The target is an anti-anti-sigma factor from candidate-phyla bacteria.

Target sequence: MADTFQVTVRKEPNYAVLYTDGYINNTGGEKIAQECYKMLDEGIKNFILNLAKSPIVNSVGIAVLIELIERVREDGEKVIFCNCTPVISKTFKIMGLTQYAELYNDEKEAVAHIHS

Starting antibody Fv, numbered sequentially along each chain: VH: EVKLHQSGAELVNPGASVKISCKAPGYLFLYYPTEWVKQRPGHGLEWIGEIQPRYGETNYNEKFKDKATFTADTSSNTAYMQLSSLTSDDSAVYYCAKDYELYWGQGTTVTVSS VL: DIELTQSPSSMYASLGERVTITCKASQDIKYFLNWFQQKPGKSPKTLIYHASNLMDGVPSRFSGSGSGQDYSLIISSLEFEDMGIYYCLQQFSDPLTFGGGTKLELK

A model of the two together, with the target as the first chain:
């Protein structure tokens, strides 16, 4: 009852969008990863993480996301991010996530990138 | 310059409790977890755990979960660590830090009298 | 838990000397390693974050390098104010863990 982290998913033919709500720490990152791994097994190879409702992360959560990005690159195609707050964008740069994945301003731009 | 301000030194009796505070700037307090670290000569540095004030979420190193309790007060931008059932092994310098360990408090010395 | 092994545990060095301090992790930590300095009676001061990024206000003689399990802090030309104890810290996995420290003393 105390776990408030939530992921909802919108599936499309060539990608899925994950909408996260809550704190991306170790547990939040693992929940995101589990959803992506499940969809990889179903044949979805591209993932957009929409972080509009996840303005706070910690270092271990980012480490989990980096491992997810590497796994998707091996077994699928890519993970990309959108709707990051300025704090999240700075933190992702500081902690090296931007070396592994691209950030887009909004979901429309992220979708356009997937189709290019 | 970012500063984390901790409460002053404590001299306490065995079996008592002590509560250490760590005040941070508001923008830093809410968006970054407060980490707690113990330092003793001969035992190095040990991570006690963290609290994320916005969510009230705590995460304890298993070694310390029966020793330390974290709370936070968002109205004063202050995090707290309470240490209970003090023994001589709890005599140490305790630091607060923010995530990434980019910013450290000045430390709080706790001395448990013998 | 991830163990960090620092080497050496202590050393003497001369002014102007190049100093290298190493930190070996028990597993790949993907650059999630900080270096900090602590002088006697003072709080820690972070020098390097994410393996190689220099904190603002830290002199450019400090640098960090490494990947995987093996990381280094380098002082290109030692100055008197660099005396103290240096620690590494991993932020890759809970519990966060520290190296044992390296005490740097003037020869």

Every structure here, and every gain, loss or tie in binding, is computed rather than measured.

## Variant 1

VH Y31 in CDR-H1 rests against target I56, and VL F32 in CDR-L1 lies against target S59, I62, A63, I66 and M95. Would ordering VH Y31G with VL F32V give me a better binder than the starting design?

Result: No, a much worse binder is predicted, and the starting design remains the parent. The variant cannot be placed reliably on the target. Removing both rings probably costs hydrophobic contact, though their effects are not separated here.

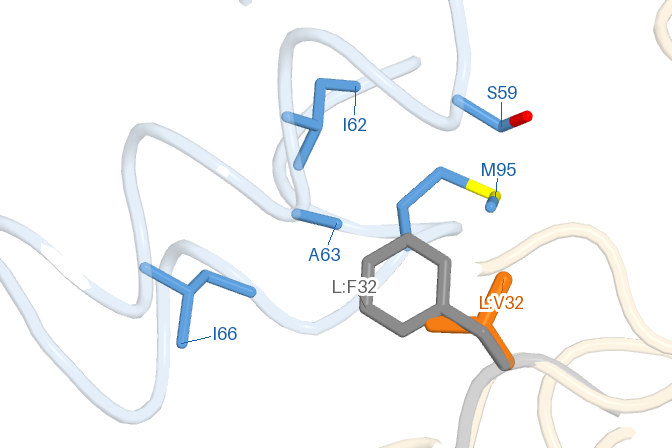
VL F32V overlaid on the parent's pose near target S59, I62, A63, I66 and M95, with old side chains gray, new ones orange and target residues blue. Here and below, any dashes link polar atoms that lie close in one sampled model; the text goes by what most predictions agree on, which may be fewer bonds.

## Variant 2

VH D99 in CDR-H3 has no consistent contact with the target. What's the verdict on VH D99Q?

Result: Favourable: predicted binding improves greatly, and this becomes the parent. The glutamine hydrogen-bonds to target S59, including its backbone. VH P33 gains contact with target N58 and VH Y100 with target V57, while VL F32 loses target S59. A longer, neutral side chain that both donates and accepts hydrogen bonds probably suits this helix start better than aspartate.

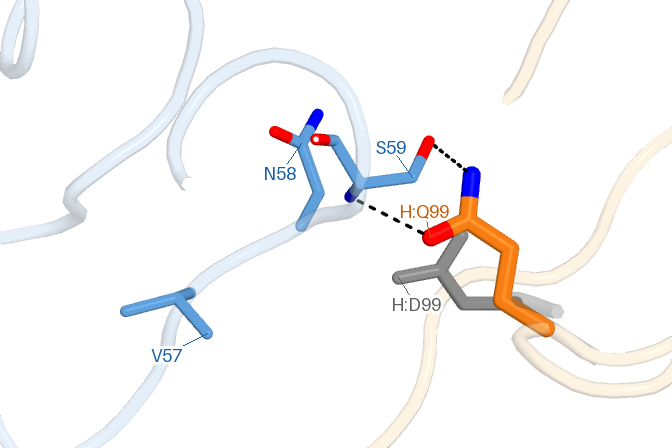
VH D99Q beside target V57, N58 and S59.

## Variant 3

VL F32 now sits against target I62, A63, I66 and M95. Briefly: VL F32L and binding?

Result: It is predicted to impair binding severely, so the parent stays. Leucine reaches only target A63 and M95, the pose shifts, and VH Q99 loses a hydrogen bond to target S59. Hydrophobicity alone seems insufficient: leucine probably cannot cover this patch as the flat phenyl ring does.

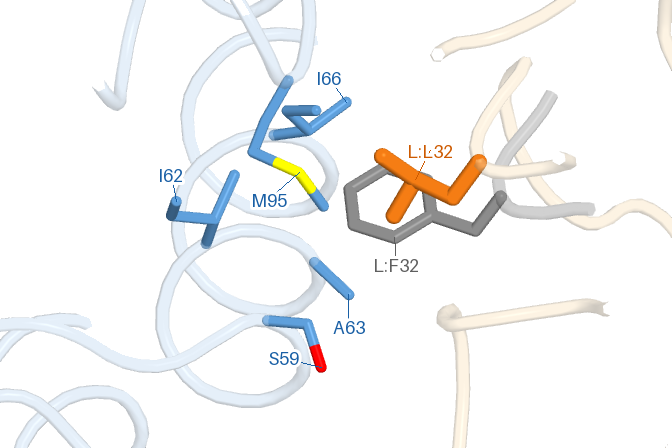
VL F32L with target S59, I62, A63, I66 and M95.

## Variant 4

VH Y31 touches target I56 and V87, VH P33 target N58, VH R54 target I56, and VL D94 target V60. Tell me if VH Y31D, P33Q and R54Y with VL D94F compromise binding.

Result: They don't; they are predicted to strengthen it, and all four enter the parent. VH D31 keeps only target V87, VH Q33 keeps target N58, VH Y54 adds target P55, and VL F94 stays on target V60. VH E57 gains a hydrogen bond to target N25 and VL Q91 meets target M95, though VH Q99 loses its hydrogen bonds to target S59. Replacing charges with rings beside hydrophobic residues may help, but no mutation can be credited alone.

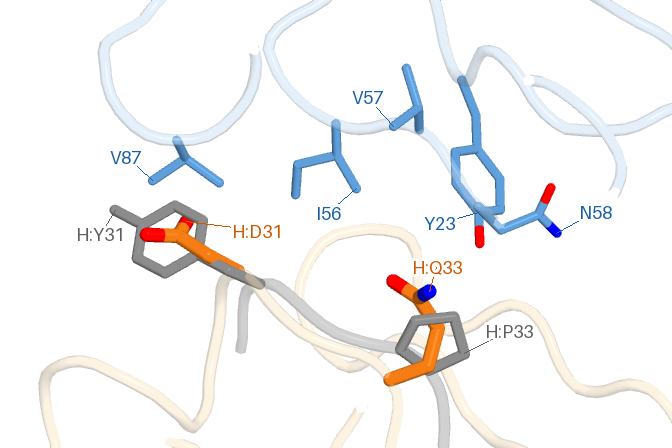
VH P33Q and Y31D near target Y23, I56, V57, N58 and V87.

## Variant 5

VH E57 touches target Y23 and hydrogen-bonds to target N25. VL F32 covers its helical patch, VL F92 meets target A63, and VL S93 grazes target V60. Assume VH E57R and VL F32P, F92I and S93N are introduced. Is binding predicted to drop?

Result: Yes, it is predicted to drop steeply, and the parent stands. No dependable pose emerges. Losing VL F32 is a likely contributor, given variant 3.

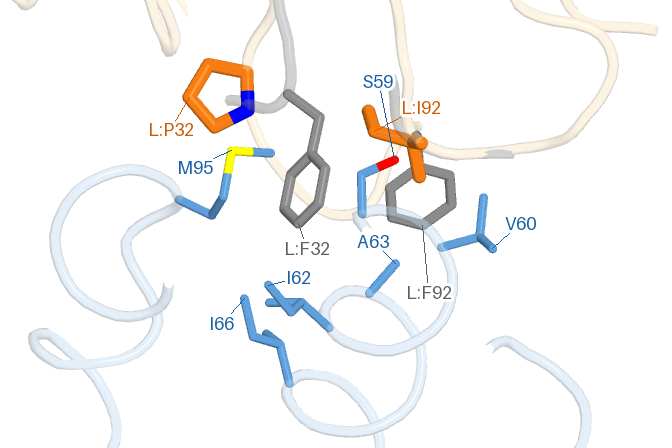
VL F32P and F92I overlaid on the parent's pose near target S59, V60, I62, A63, I66 and M95.

## Variant 6

VH Q33 meets target N58. In CDR-H2, VH Q52 and Y55 both touch target Y23 and I56, with VH Y55 also on target G22. VL F94 meets target V60. Would ordering VH Q33V, Q52F and Y55Q with VL F94L give me a better binder?

Result: No, a far worse one is predicted, and nothing is kept. VH F52 and VL L94 preserve their contacts, but VH V33 has no steady partner, VH Q55 only brushes target T4 and Y23, and VH Y54 leaves target I56. Thinner packing around target I56 may contribute.

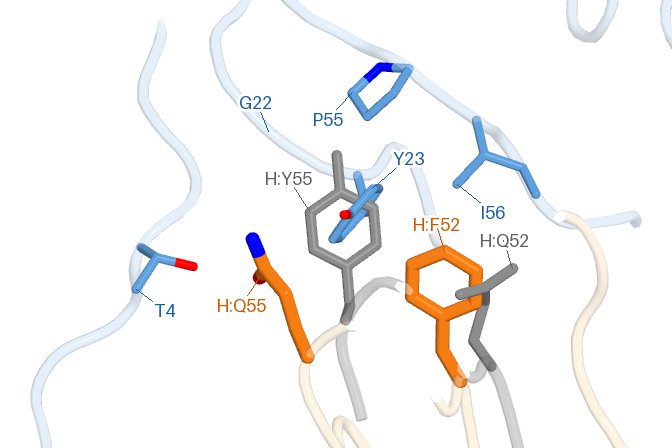
VH Y55Q and Q52F near target T4, G22, Y23, P55 and I56.

## Variant 7

VH E101 touches target I94, VL K30 forms a salt bridge with target E70, VL F94 meets target V60, and VL L96 has no stable contact. What's the verdict on VH E101K with VL K30R, F94D and L96F?

Result: Unfavourable, with much weaker predicted binding, so the parent is retained. The antibody docks differently: VH K101 pairs with target D3, VL D94 with target K90, VL R30 hydrogen-bonds to the target N83 backbone, and VL F96 meets target V87. The altered charges may disfavour the original fit, and the new salt bridges do not compensate.

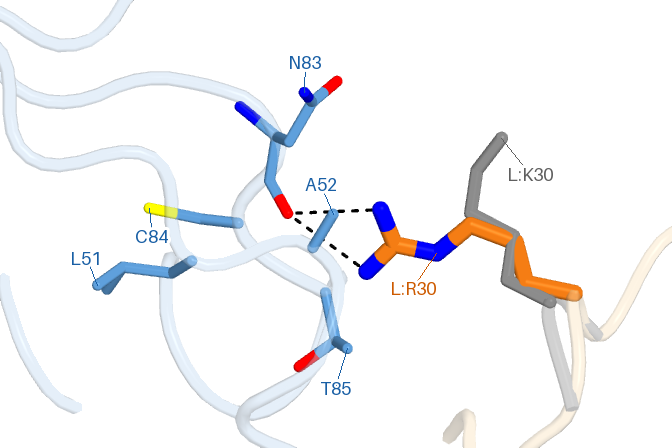
VL K30R near target L51, A52, N83, C84 and T85, with the parent overlaid on the new pose.

## Variant 8

VH Y55 lies against target G22, Y23 and I56. Briefly: VH Y55F and binding?

Result: Essentially no predicted effect, and the parent keeps its tyrosine. Phenylalanine holds the same contacts and adds target P55, suggesting that the ring does the packing and the hydroxyl is dispensable.

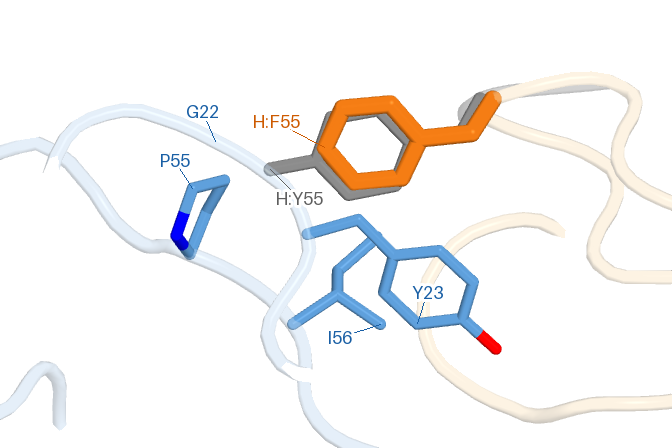
VH Y55F with target G22, Y23, P55 and I56.

## Variant 9

VH E57 contacts target Y23 and N25, VH E101 and the framework residue VL Y49 touch target I94, and VL F32 spans its patch. Tell me if VH E57L and E101T with VL F32W and Y49F compromise binding.

Result: Yes, predicted binding is badly compromised, and the parent stays. VH L57 loses the hydrogen bond to target N25, and VH T101 loses target I94, which VL F49 retains. VL W32 keeps the whole patch and adds a hydrogen bond to the target M95 backbone. Tryptophan may be too bulky, but the contacts do not clearly explain so large a loss.

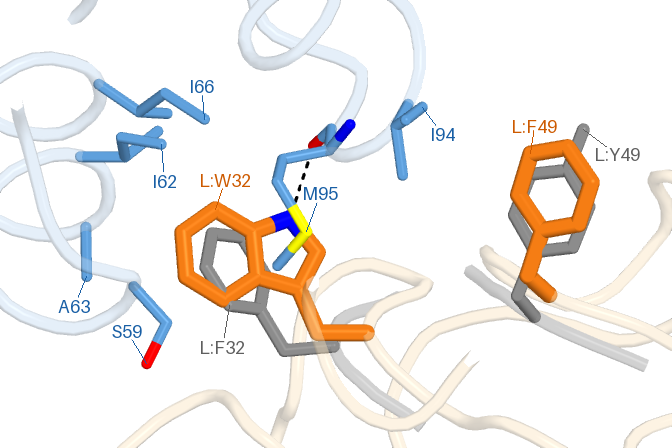
VL F32W and Y49F near target S59, I62, A63, I66, I94 and M95.

## Variant 10

VH D31 touches target V87. Assume VH D31S is introduced. Is binding predicted to drop?

Result: No, it is predicted to stay about level, and the parent is unchanged. Serine still meets target V87, so the negative charge appears unnecessary.

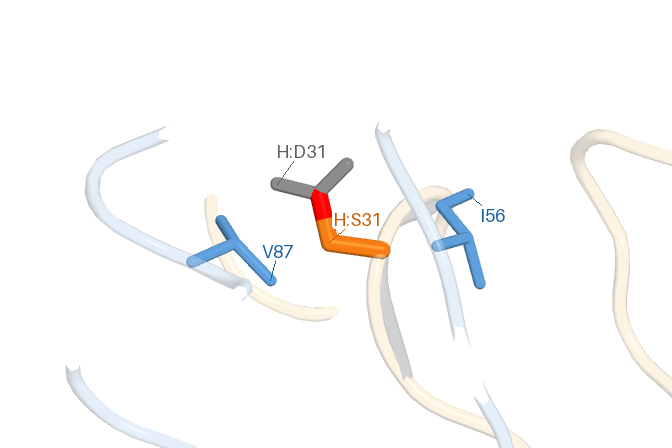
VH D31S beside target I56 and V87.

## Variant 11

VL Y31 skims target Y100, and VL Y49 rests on target I94. Would ordering VL Y31L with Y49I give me a better binder?

Result: No, a roughly equivalent binder is predicted, so neither is adopted. VL L31 makes no steady contact, VL I49 keeps target I94, and VL Q91 loses target M95. Neither ring seems essential.

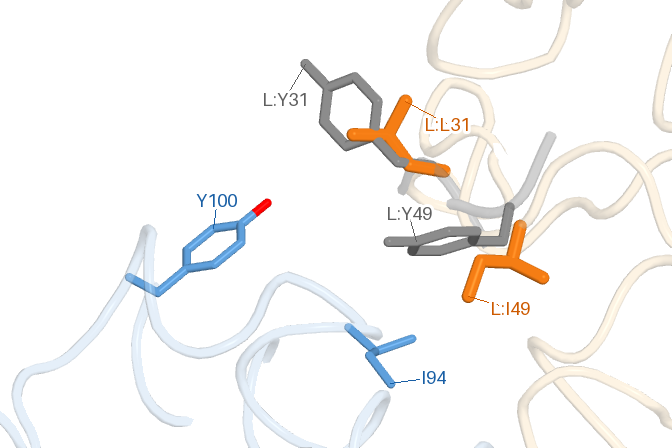
VL Y49I and Y31L near target I94 and Y100.

## Variant 12

VH Q33 meets target N58, and VH Y55 target G22, Y23 and I56. VL Y31 skims target Y100, and VL F32 covers its patch. What's the verdict on VH Q33Y and Y55L with VL Y31R and F32I?

Result: Unfavourable: predicted binding is far weaker, and the parent holds. VH Y33 adds target I56, and VL R31 grazes target Q99 and Y100. However, VH L55 loses target G22, VL I32 loses target S59 and I62, and neighbouring CDR-H2 contacts disappear. Branched side chains probably cover these surfaces less well than rings.

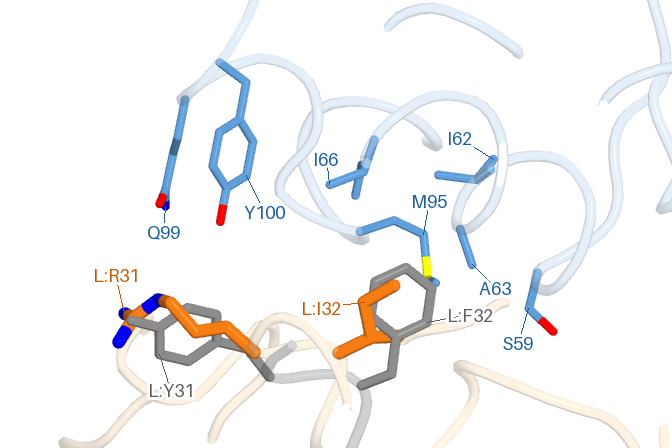
VL F32I and Y31R near target S59, I62, A63, I66, M95, Q99 and Y100.

## Variant 13

VH Y55 lies on target G22, Y23 and I56, while VL K30 pairs with target E70. Briefly: VH Y55H with VL K30S, and binding?

Result: The pair is predicted to impair it greatly and is dropped. The model finds no trustworthy pose. Serine cannot form the salt bridge, and histidine is smaller and more polar than tyrosine; either could be responsible.

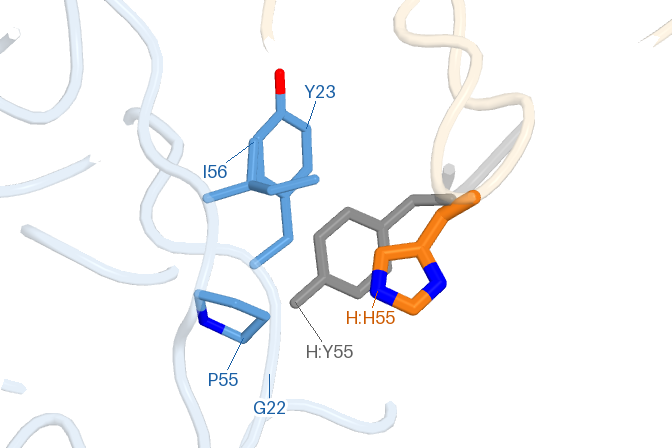
VH Y55H overlaid on the parent's pose near target G22, Y23, P55 and I56.

## Variant 14

VH D31 touches target V87, VL F32 its helical patch, VL F92 target A63, and VL F94 target V60. Tell me if VH D31E with VL F32Y, F92M and F94Y compromises binding.

Result: Yes, heavily, according to the prediction, so the parent remains. VH E31 keeps target V87, and VL Y94 adds target N26 and a hydrogen bond to target N58. But VL Y32 retains only target A63 and M95, and VL M92 just brushes target V60 and A63. A hydroxyl at VL 32 may fit the hydrophobic patch poorly, although it is not tested alone.

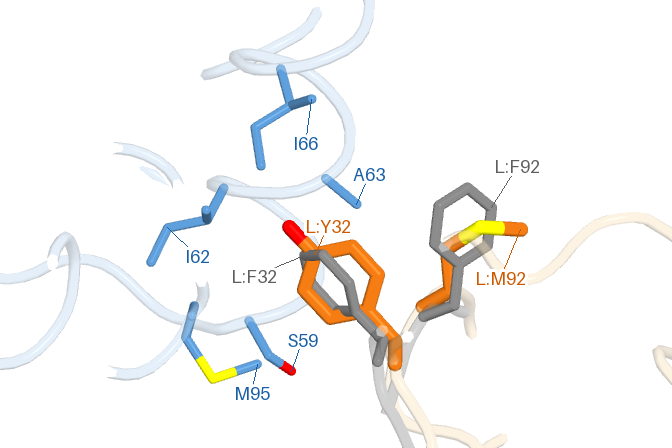
VL F32Y and F92M near target S59, I62, A63, I66 and M95.

## Variant 15

VH E57 touches target Y23 and hydrogen-bonds to target N25. VH Y100 hydrogen-bonds to the target V57 backbone and contacts target N58, S59, T91 and M95. Assume VH E57V and Y100F are introduced. Is binding predicted to drop?

Result: No, it is predicted to rise, and both join the parent. Both hydrogen bonds go, but VH V57 keeps target Y23, and VH F100 adds packing against target V57 and I62. VH Q33 gains a hydrogen bond to target Y23, and VH Q99 regains one to the target S59 backbone. A ring without a hydroxyl may settle better into this largely nonpolar site, though either mutation could supply the gain.

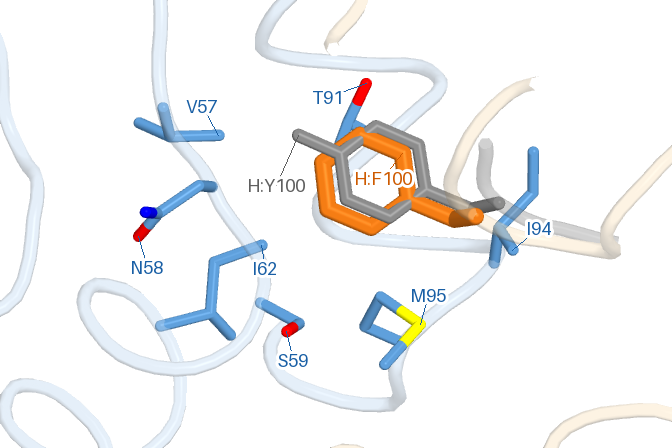
VH Y100F among target V57, N58, S59, I62, T91, I94 and M95.

## Variant 16

VH Y54 touches target I56, VL Y49 target I94, and VL F92 target A63 and E67; VL L96 grazes target S59. Would ordering VH Y54W with VL Y49L, F92K and L96H give me a better binder?

Result: No, a worse binder is predicted, and the parent is kept. VH W54 and VL L49 hold their partners, while VL K92 only skims target V60 and A63. VL H96 hydrogen-bonds to target S59, but VH Q99 no longer packs there. Losing the VL 92 ring or crowding target S59 may outweigh the new bond.

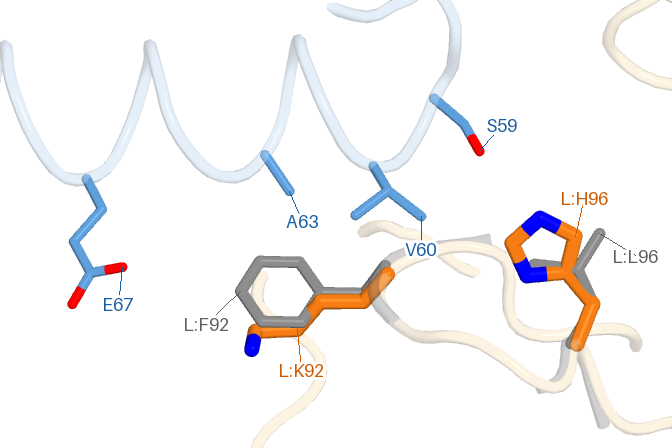
VL F92K and L96H near target S59, V60, A63 and E67.

## Variant 17

VH Y54 rests against target I56. What's the verdict on VH Y54F?

Result: Neutral. Predicted binding is about the same, and the tyrosine stays. Phenylalanine keeps the contact, so the hydroxyl probably adds little.

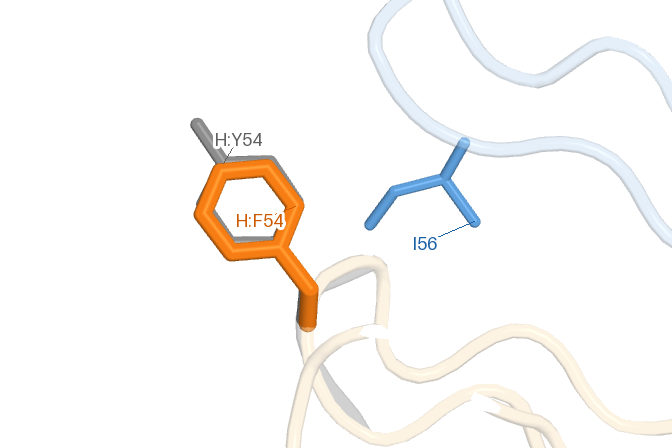
VH Y54F beside target I56.

## Variant 18

VL F32 contacts target I62, A63, I66 and M95. Briefly: VL F32V and binding?

Result: It is predicted to impair binding sharply, and the parent stands. Valine only grazes target M95 and is probably too short to span the patch. This suggests that the same mutation could account for much of the loss in variant 1.

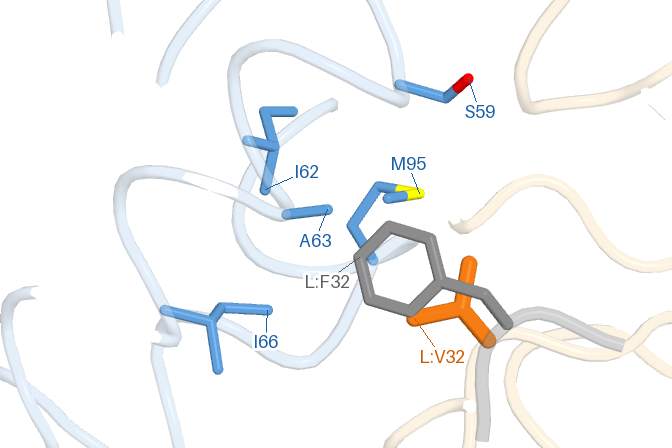
VL F32V with target S59, I62, A63, I66 and M95.

## What the predictions favour

The best design is variant 15, predicted to bind far better than the start. It carries VH Y31D, P33Q, R54Y, E57V, D99Q and Y100F, plus VL D94F.

Final sequence: VH: EVKLHQSGAELVNPGASVKISCKAPGYLFLDYQTEWVKQRPGHGLEWIGEIQPYYGVTNYNEKFKDKATFTADTSSNTAYMQLSSLTSDDSAVYYCAKQFELYWGQGTTVTVSS VL: DIELTQSPSSMYASLGERVTITCKASQDIKYFLNWFQQKPGKSPKTLIYHASNLMDGVPSRFSGSGSGQDYSLIISSLEFEDMGIYYCLQQFSFPLTFGGGTKLELK

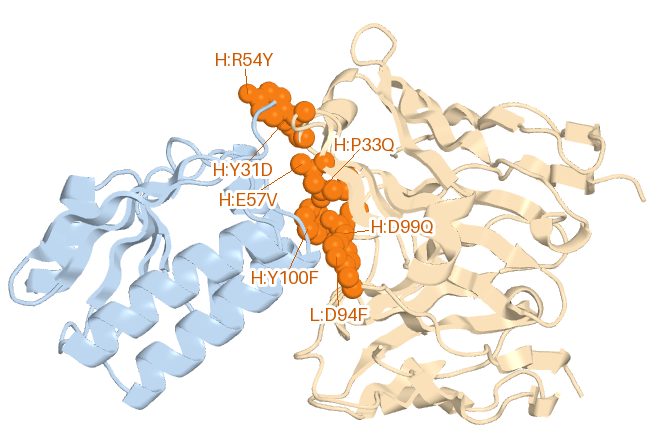
The final complex, with the target pale blue, the binder pale orange and side chains that differ from the start as orange spheres.

The predictions most clearly favour phenylalanine at VL 32, against target I62, A63, I66 and M95, and glutamine at VH 99, hydrogen-bonding to target S59. Beside them, they favour phenylalanine at VH 100, a choice tested only together with valine at VH 57.

Around target Y23 and I56, they favour rings at VH 54 and 55, where tyrosine and phenylalanine serve about equally. The best design also has VH Q33 and E50 at target N58, VL H50 at the target M95 backbone, VL K30 paired with target E70, and phenylalanines at VL 92 and 94 against target A63 and V60. None of these is tested alone. VH 31 and VL 31 and 49 appear more tolerant.

Above all, the predictions argue against replacing VL F32: leucine and valine each cause large losses alone, and every combination that changes it also fares far worse. They also counsel caution about smaller or more polar residues at VH 55, losing the ring at VL 92, and changing several charges together. An added hydrogen bond or salt bridge does not guarantee better predicted binding, especially when hydrophobic packing is lost.